# Side-chain changes in a nanobody directed at a Gemmatimonadota IPT/TIG domain

The site on this IPT/TIG domain-containing protein from Gemmatimonadota posed a problem of mixed chemistry. Its strands and an adjoining loop displayed hydrophobic side chains among threonines, glutamines and an arginine, so a binder had to cover nonpolar surface while accommodating polar neighbours. All structures and rankings here came from computation, and no affinity was measured.

Target sequence: MRRLALCAVLLAGCGGGPTPPPSTPGDLLVTYSPGNFEAGALLLTITGGKVDNVSAVGAQQVTFTGTVPGTIRVLVIGAIVSGDLIRIRVPDLSLSADYQVRIDQVADKNTFSLIDPAGYATAVHR

Starting nanobody: DVQLQASGGGSVQAGGSLRLSCVASQNILDFFFMGWYRQVPGSQRERVALIFLLGLSQAGSVEGRFTISRDNAKNSIYLQMNNLKPEDSAVYYCRAISDGDYWGQGTQVTVSS

Predicted complex (target, then binder):
């Protein structure tokens, strides 16, 4: 039953056509693949849909900002290693395939010099 | 193409305070981060404090005597230095990471005993 539950018993009394299906909120995992040098900070952009929250999977500090749909910037600070990096709370998991995460900038763990982000990657998983 | 102007150095007695300022030639809201470094003659520059510029936060904490902060409207960051010691004497440099890695000219801090 696709989210007509409150009206299903009272269809004659509800007075309308079908309601939209309810969204299923949930978390997307973002995995990180480093390049040749260990990172101390990452600047990321999330696109593809509304983001309700961003949090660290590990001990790294995570801050995010953005009020424009499809443009959320994320800062990750700490010892950033291969594997699960952040969780993205989204309002509708059925739209998970629309989300993308781009690495904009990488700073070296020790010197905090810019590293060319080529060879560094993220992937989004349900 | 980012230019940084550091100021606010000077001479102070041990135990005193100074506030350094660094003005960027561009809007710092889009920068990755900025920071303060210092150099004593004959040594390499050492990192003093960093501030990551994502969001609207106005302050960062780096060490117990020094506090880094920002004013986005003035495209500026600051270093508040309290309880200064003679070993804090150095040239202090502002650094910015945006589309590249940029340095200011520096400002001299001299702490007398």
């Amino acid at each position: 039953m696709r989210r007509l539950a409150l009206c299903a018993v009272l269809l004659a009394g509800c007075g309308g056509g079908p309601t939209p299906p309810p969204s299923t909120p949930g978390d997307l995992l973002v995995t990180y693949s480093p390049g040749n040098f260990e990172a101390g900070a990452l600047l990321l952009t999330i696109t593809g849909g509304k983001v309700d929250n961003v949090s660290a999977v590990g001990a790294q500090q995570v801050t995010f900002t953005g009020t424009v749909p499809g443009t959320i910037r994320v800062l990750v600070i700490g010892a950033i290693v291969s594997g699960d990096l952040i969780r993205i709370r989204v309002p509708d998991l059925s739209l998970s395939a629309d989300y993308q995460v781009r690495i904009d900038q990488v700073a070296d763990k020790n010197t905090f010099s810019l590293i060319d982000p080529a060879g560094y990657a993220t992937a989004v998983h349900r | 193409d980012v230019q940084l102007q550091a100021s606010g150095g000077g001479s102070v007695q041990a135990g005193g305070s100074l506030r350094l300022s660094c003005v960027a030639s561009q809007n710092i809201l889009d920068f990755f981060f900025m920071g303060w470094y210092r150099q004593v003659p004959g040594s390499q520059r050492e990192r003093v404090a960093l501030i990551f510029l994502l969001g609207l936060s106005q302050a960062g904490s780096v060490e117990g005597r020094f506090t880094i902060s920002r004013d986005n409207a003035k495209n500026s960051i600051y270093l508040q230095m309290n309880n200064l010691k003679p070993e804090d004497s150095a040239v202090y440099y502002c650094r910015a990471i945006s589309d590249g890695d940029y340095w200011g000219q520096g400002t001299q801090v001299t702490v007398s005993s």

Residues were numbered sequentially along each chain, without an antibody numbering scheme. Every mutation was in the binder, and each mutant was compared with the template, the best design up to that point.

## p.Leu53Glu

The p.Leu53Glu mutant ranked lower than the template. In CDR2, leucine had made no consistent contact, whereas glutamate formed a salt bridge with target Arg73. Binder Leu56 gained contacts, but binder Phe32 lost target Leu42 and Val106, and binder Phe33 lost Ala107. The ion pair apparently did not compensate for looser CDR1 packing.

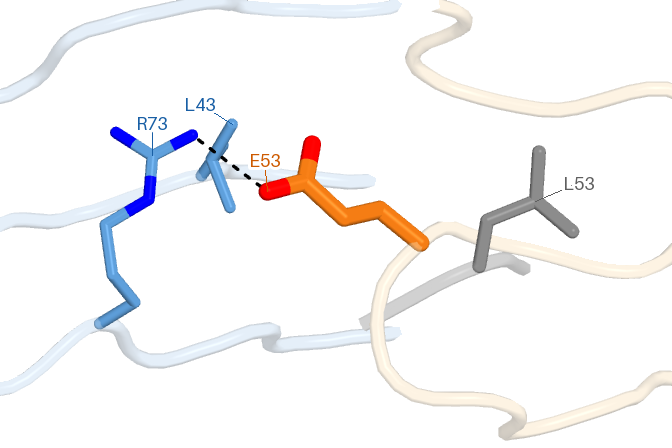
p.Leu53Glu beside target Leu43 and Arg73, with the old side chain gray, the new one orange and target residues blue. These views use one predicted model apiece and draw its polar contacts as dashes; some don't hold up in repeat predictions, and the text doesn't count them.

## p.Phe33Leu

With p.Phe33Leu in CDR1, the design ranked far lower. Phenylalanine had rested against target Ala107 and Phe112; leucine reached only Phe112. Binder Phe32 also lost Leu42, Gln105 and Val106, suggesting that in this background the ring helped seat its neighbour.

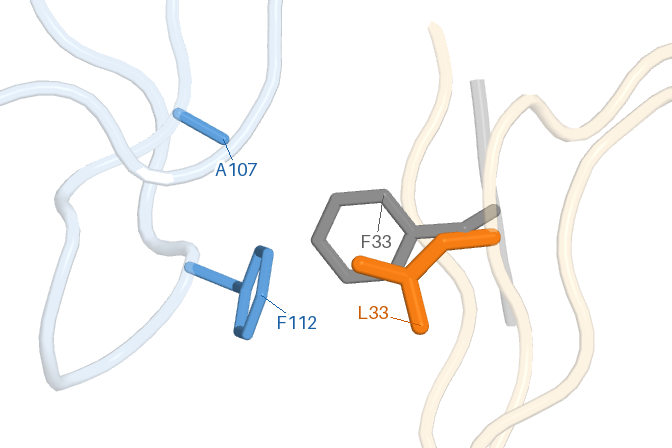
p.Phe33Leu with target Ala107 and Phe112.

## p.Phe33Val

The p.Phe33Val mutant also ranked far lower. No reliable complex was predicted, so new contacts could not be assigned. Short, β-branched valine may have lacked the reach to cover target Phe112.

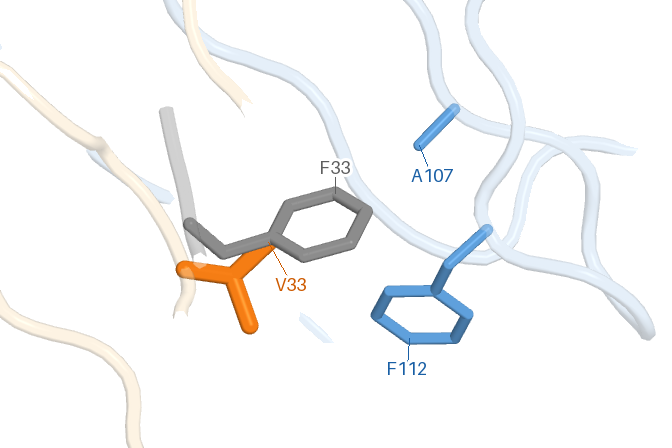
p.Phe33Val with target Ala107 and Phe112.

## p.Leu54His, p.Arg95Lys and p.Gly100Arg

Together, p.Leu54His, p.Arg95Lys and p.Gly100Arg ranked far lower and left the binder's placement uncertain. Leu54 of CDR2 had lain across target Thr65, Arg73, Val74 and Leu75, while Arg95 and Gly100 of CDR3 had only grazed the target loop. Polar histidine may have suited the strand surface poorly, but no mutation was isolated.

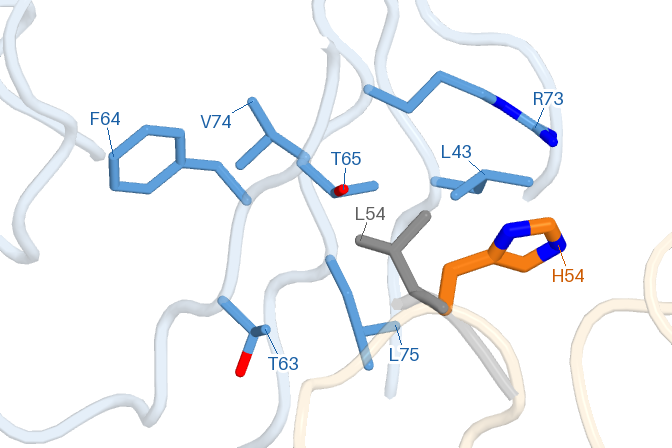
p.Leu54His laid onto the earlier design's pose, near target Thr65, Arg73, Val74 and Leu75.

## p.Phe32Pro, p.Leu54Lys and p.Gly100Ser

Combining p.Phe32Pro, p.Leu54Lys and p.Gly100Ser gave a design that ranked far lower, without a dependable binding geometry. Phe32 had covered a broad target patch including Ala41, Leu43, Leu75, Ala107 and Leu114. Proline removed that ring and restricted the backbone, while lysine brought positive charge toward target Arg73. Either could have been responsible, as could the more peripheral serine.

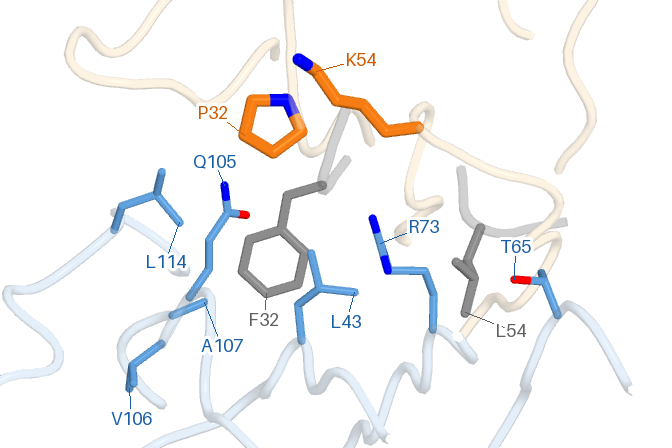
p.Phe32Pro and p.Leu54Lys with target Leu43, Arg73, Ala107 and Leu114.

## p.Leu54Asp, p.Arg95Leu and p.Asp99Leu

The mutant carrying p.Leu54Asp, p.Arg95Leu and p.Asp99Leu ranked far lower, and its orientation was unresolved. Aspartate might have paired with target Arg73, but offered little nonpolar surface to Val74 and Leu75. The leucines replaced charged CDR3 residues that had skirted the target, so the cause remained ambiguous.

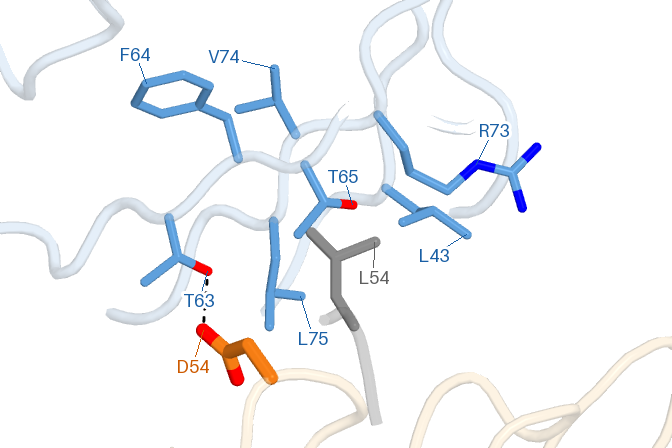
p.Leu54Asp with target Thr65, Arg73, Val74 and Leu75.

## p.Arg95Ser

On its own, p.Arg95Ser ranked far lower. Arginine had brushed target Thr111, Phe112 and Ser113; serine made no lasting contact, and binder Phe32 lost Val106. The long side chain seemed to matter more than its light contacts implied, perhaps by reaching the target loop or supporting CDR3.

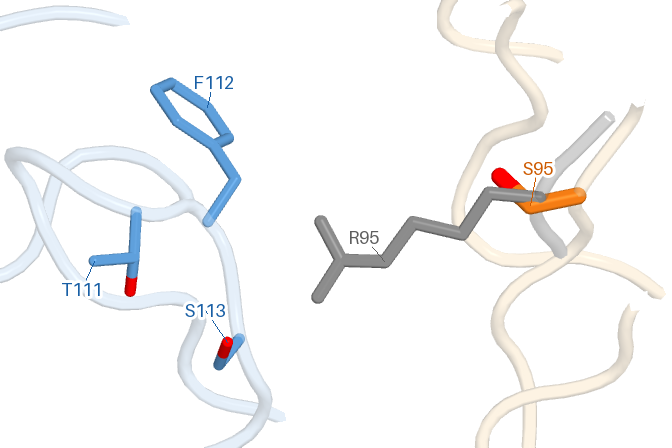
p.Arg95Ser with target Thr111, Phe112 and Ser113.

## p.Gly55Trp

Introducing p.Gly55Trp left the design ranked far lower, with no credible docked arrangement. This CDR2 glycine had just reached target Thr65. Tryptophan may have crowded the strands or prevented a backbone conformation available to glycine.

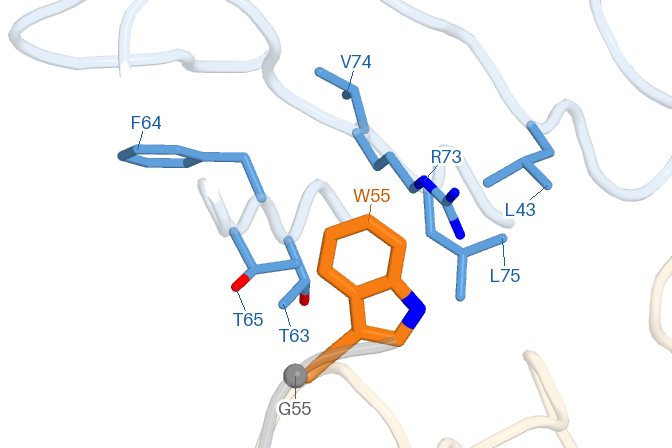
p.Gly55Trp with target Thr63, Thr65 and Leu75.

## p.Ser57Thr

The p.Ser57Thr mutant ranked higher and became the template. Serine had made no persistent contact, and threonine only grazed target Gln61, but the surrounding CDR2 contacts shifted. Binder Leu53 gained target Leu43, binder Leu56 gained Thr63, and binder Leu54 exchanged Arg73 and Val74 for Phe64. The β-branched side chain probably acted indirectly, by shaping the loop.

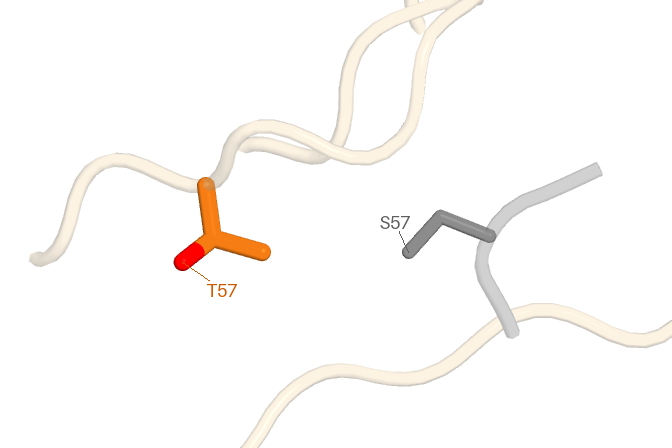
p.Ser57Thr with the old binder laid onto the new pose and no target residue close enough to be drawn.

## p.Phe52Tyr, p.Leu56Val and p.Gln58Trp

Against the new template, p.Phe52Tyr with p.Leu56Val and p.Gln58Trp ranked far lower and could not be placed reliably. Binder Phe52 had covered target Ala41, Leu75, Ile77 and Phe112; Leu56 had covered Gln61, Thr63, Leu75 and Ile77; Gln58 had brushed Ile77 and Phe112. An added hydroxyl, a shortened side chain or a bulky indole could each have disturbed this largely hydrophobic cluster.

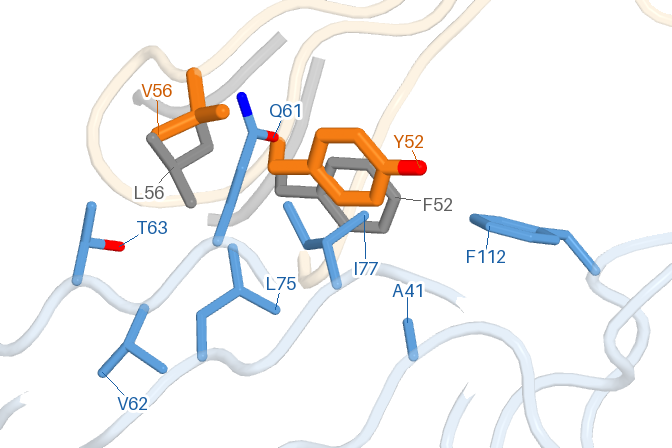
p.Phe52Tyr and p.Leu56Val with target Thr63, Leu75, Ile77 and Phe112.

## p.Phe52Trp, p.Gln58Ser and p.Arg95Tyr

The combination of p.Phe52Trp, p.Gln58Ser and p.Arg95Tyr likewise ranked far lower, yielding no trustworthy complex. In this template, binder Arg95 hydrogen-bonded to target Ser113 and the Thr111 backbone. Tyrosine was unlikely to reproduce that arrangement, and tryptophan may have overfilled position 52, but neither effect was separable from shortening Gln58.

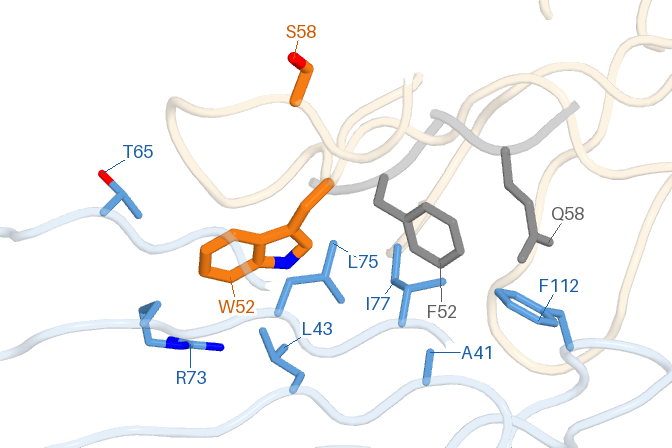
p.Phe52Trp and p.Gln58Ser with target Ala41, Leu75, Ile77 and Phe112.

## p.Leu56Thr

The single mutation p.Leu56Thr ranked far lower. Leucine's packing across the target strands gave way to a backbone hydrogen bond with Gln61. Binder Phe32 also lost Leu42 and Leu75, and binder Phe33 lost Ala107. A polar contact seemed a poor substitute for covering target Leu75 and Ile77.

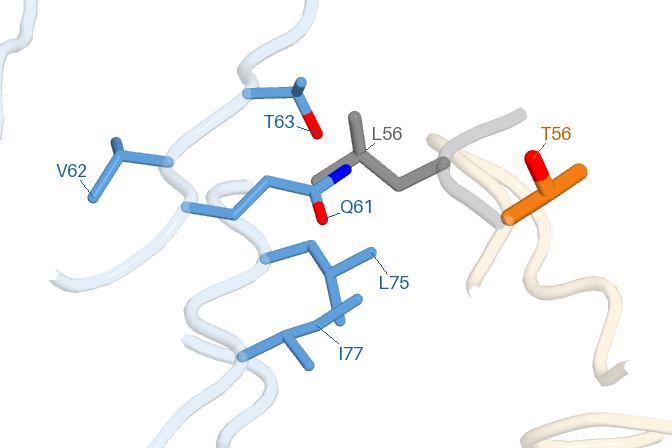
p.Leu56Thr with target Gln61, Thr63, Leu75 and Ile77.

## p.Phe33Leu with Thr57 present

Repeated on the Thr57 template, p.Phe33Leu ranked far lower. Leucine again kept target Phe112 and lost Ala107, while binder Phe32 lost Leu42 and Val106 and binder Phe52 lost Ala41. Thr57 alone thus did not offset the smaller side chain.

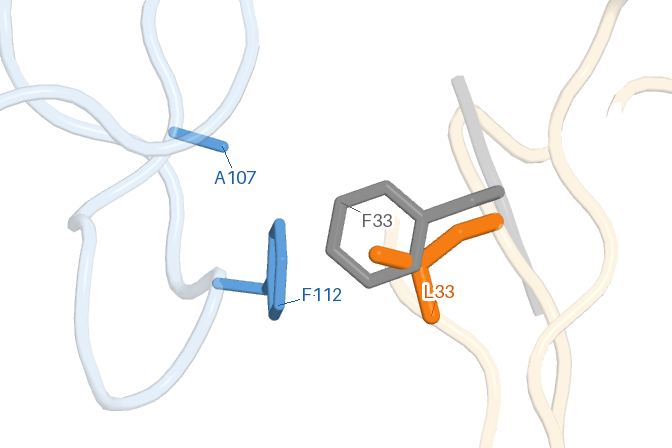
p.Phe33Leu with target Ala107 and Phe112.

## p.Gln58Tyr

With p.Gln58Tyr, the design ranked far lower. Glutamine had lightly met target Ile77 and Phe112, whereas tyrosine found no stable partner. Hydrogen bonds appeared from binder Tyr37 and the Leu54 backbone, but binder Phe32, Phe33 and Leu53 lost target Val106, Ala107 and Leu43, respectively. The ring may have shifted the binder at the expense of hydrophobic packing.

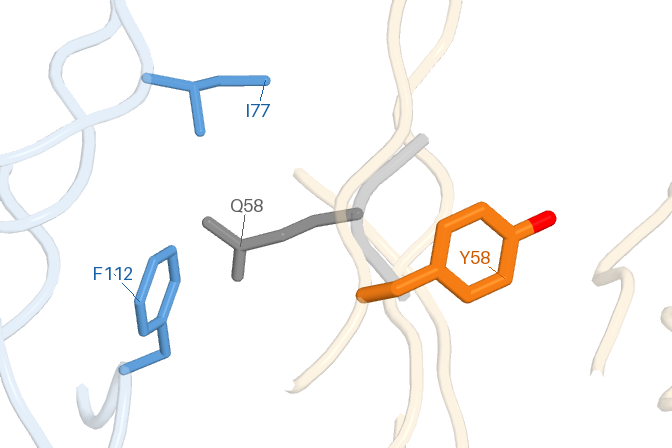
p.Gln58Tyr with target Ile77 and Phe112.

## p.Leu53Glu with Thr57 present

In this background, p.Leu53Glu ranked far lower. The salt bridge to target Arg73 formed again, and CDR1 again lost Val106 and Ala107. This time glutamate also replaced a leucine that lay against target Leu43, which could explain the larger penalty.

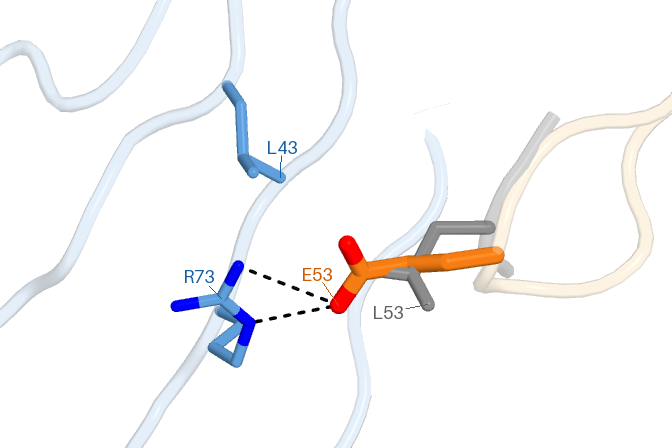
p.Leu53Glu with target Leu43 and Arg73.

## p.Phe52Tyr, p.Thr57Tyr and p.Asp99Tyr

The mutant with p.Phe52Tyr, p.Thr57Tyr and p.Asp99Tyr ranked far lower, and no convincing complex emerged. Thr57 and Asp99 had only skimmed target Gln61 and Leu114, respectively. Burying a hydroxyl at position 52 or losing threonine's influence on CDR2 were plausible causes, neither tested alone.

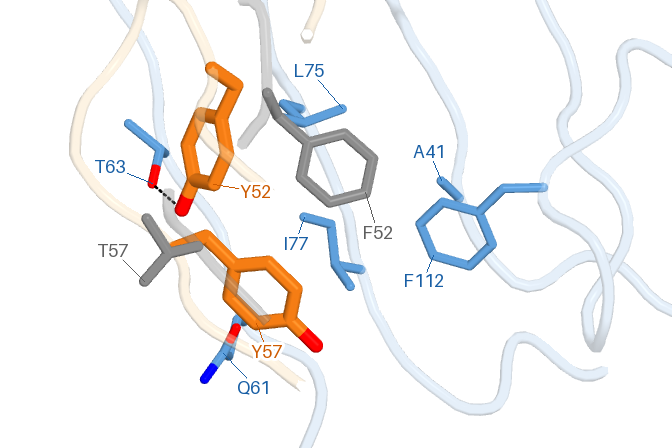
p.Phe52Tyr and p.Thr57Tyr with target Gln61, Leu75, Ile77 and Phe112.

## p.Phe33Leu, p.Ile97Val and p.Gly100Arg

Made together, p.Phe33Leu, p.Ile97Val and p.Gly100Arg ranked higher, and all were carried into the template. Leu33 retained only target Phe112. In CDR3, Val97 traded isoleucine's packing against Leu114 for glancing contacts with Phe112, Ser113 and Leu114, and Arg100 had no consistent partner where glycine had grazed Leu114. Binder Leu54 regained Arg73, while binder Phe32 lost Leu42, Leu43 and Val106.

These contacts did not explain the gain. Because p.Phe33Leu alone had ranked far lower, one or both CDR3 mutations presumably compensated, perhaps by changing how the loops fitted together.

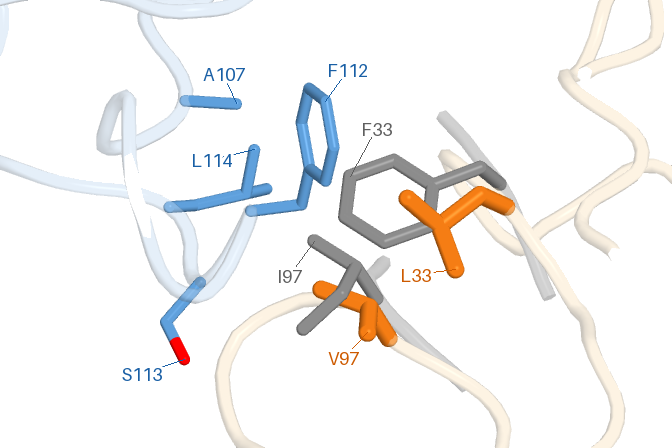
p.Ile97Val and p.Phe33Leu with target Ala107, Phe112, Ser113 and Leu114.

## p.Asp101Asn

The p.Asp101Asn mutant ranked about level with the template and was not retained. Both aspartate and asparagine at this CDR3 position hydrogen-bonded to target Ser113, suggesting that the bond did not require a negative charge.

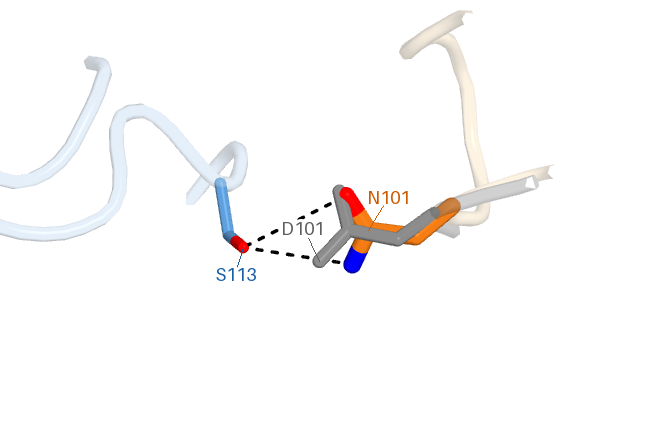
p.Asp101Asn with target Ser113.

## Final design and preferences of the site

The best design carried p.Phe33Leu, p.Ser57Thr, p.Ile97Val and p.Gly100Arg. It ranked far higher than the starting nanobody, and its interface was predicted with confidence.

Final nanobody: DVQLQASGGGSVQAGGSLRLSCVASQNILDFFLMGWYRQVPGSQRERVALIFLLGLTQAGSVEGRFTISRDNAKNSIYLQMNNLKPEDSAVYYCRAVSDRDYWGQGTQVTVSS

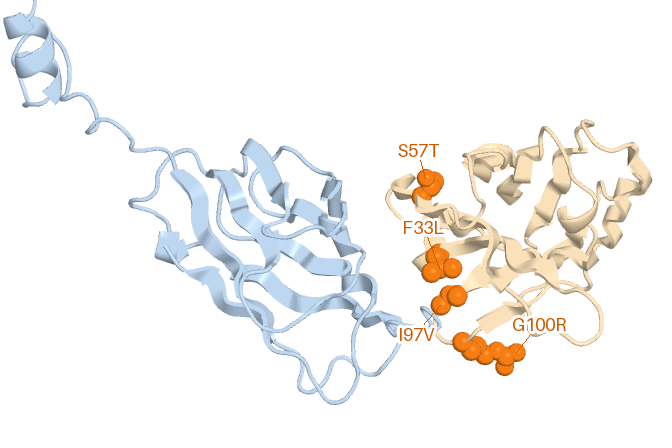
The final complex, with the target pale blue, the binder pale orange and side chains differing from the start as orange spheres.

The predictions favored broad hydrophobic coverage of the target strands. Binder Phe32 supplied an aromatic ring over target Ala41, Leu75, Ala107 and Leu114, and binder Phe52 another over Leu75, Ile77 and Phe112. Leucines suited binder position 53 against target Leu43, position 54 across Thr63, Thr65 and Arg73 to Leu75, and position 56 over Leu75 and Ile77. Binder Leu33, Arg47 and Leu50 also surrounded target Phe112. Positions 32, 52 and 54 were changed only in combinations, so their requirements were less certain.

At the polar margins, the models favored a long hydrogen-bond donor, Arg95, facing target Thr111 and Ser113, aspartate or asparagine at binder position 101 for Ser113, and Gln58 for target Gln61. Threonine was preferred to serine at binder position 57, and Leu33 was favored only alongside Val97 and Arg100.

The predictions argued against bulky aromatics at binder positions 55 and 58, shortening Phe33 or Arg95 in isolation, and exchanging Leu53 or Leu56 for a polar residue, even when that created a salt bridge or hydrogen bond.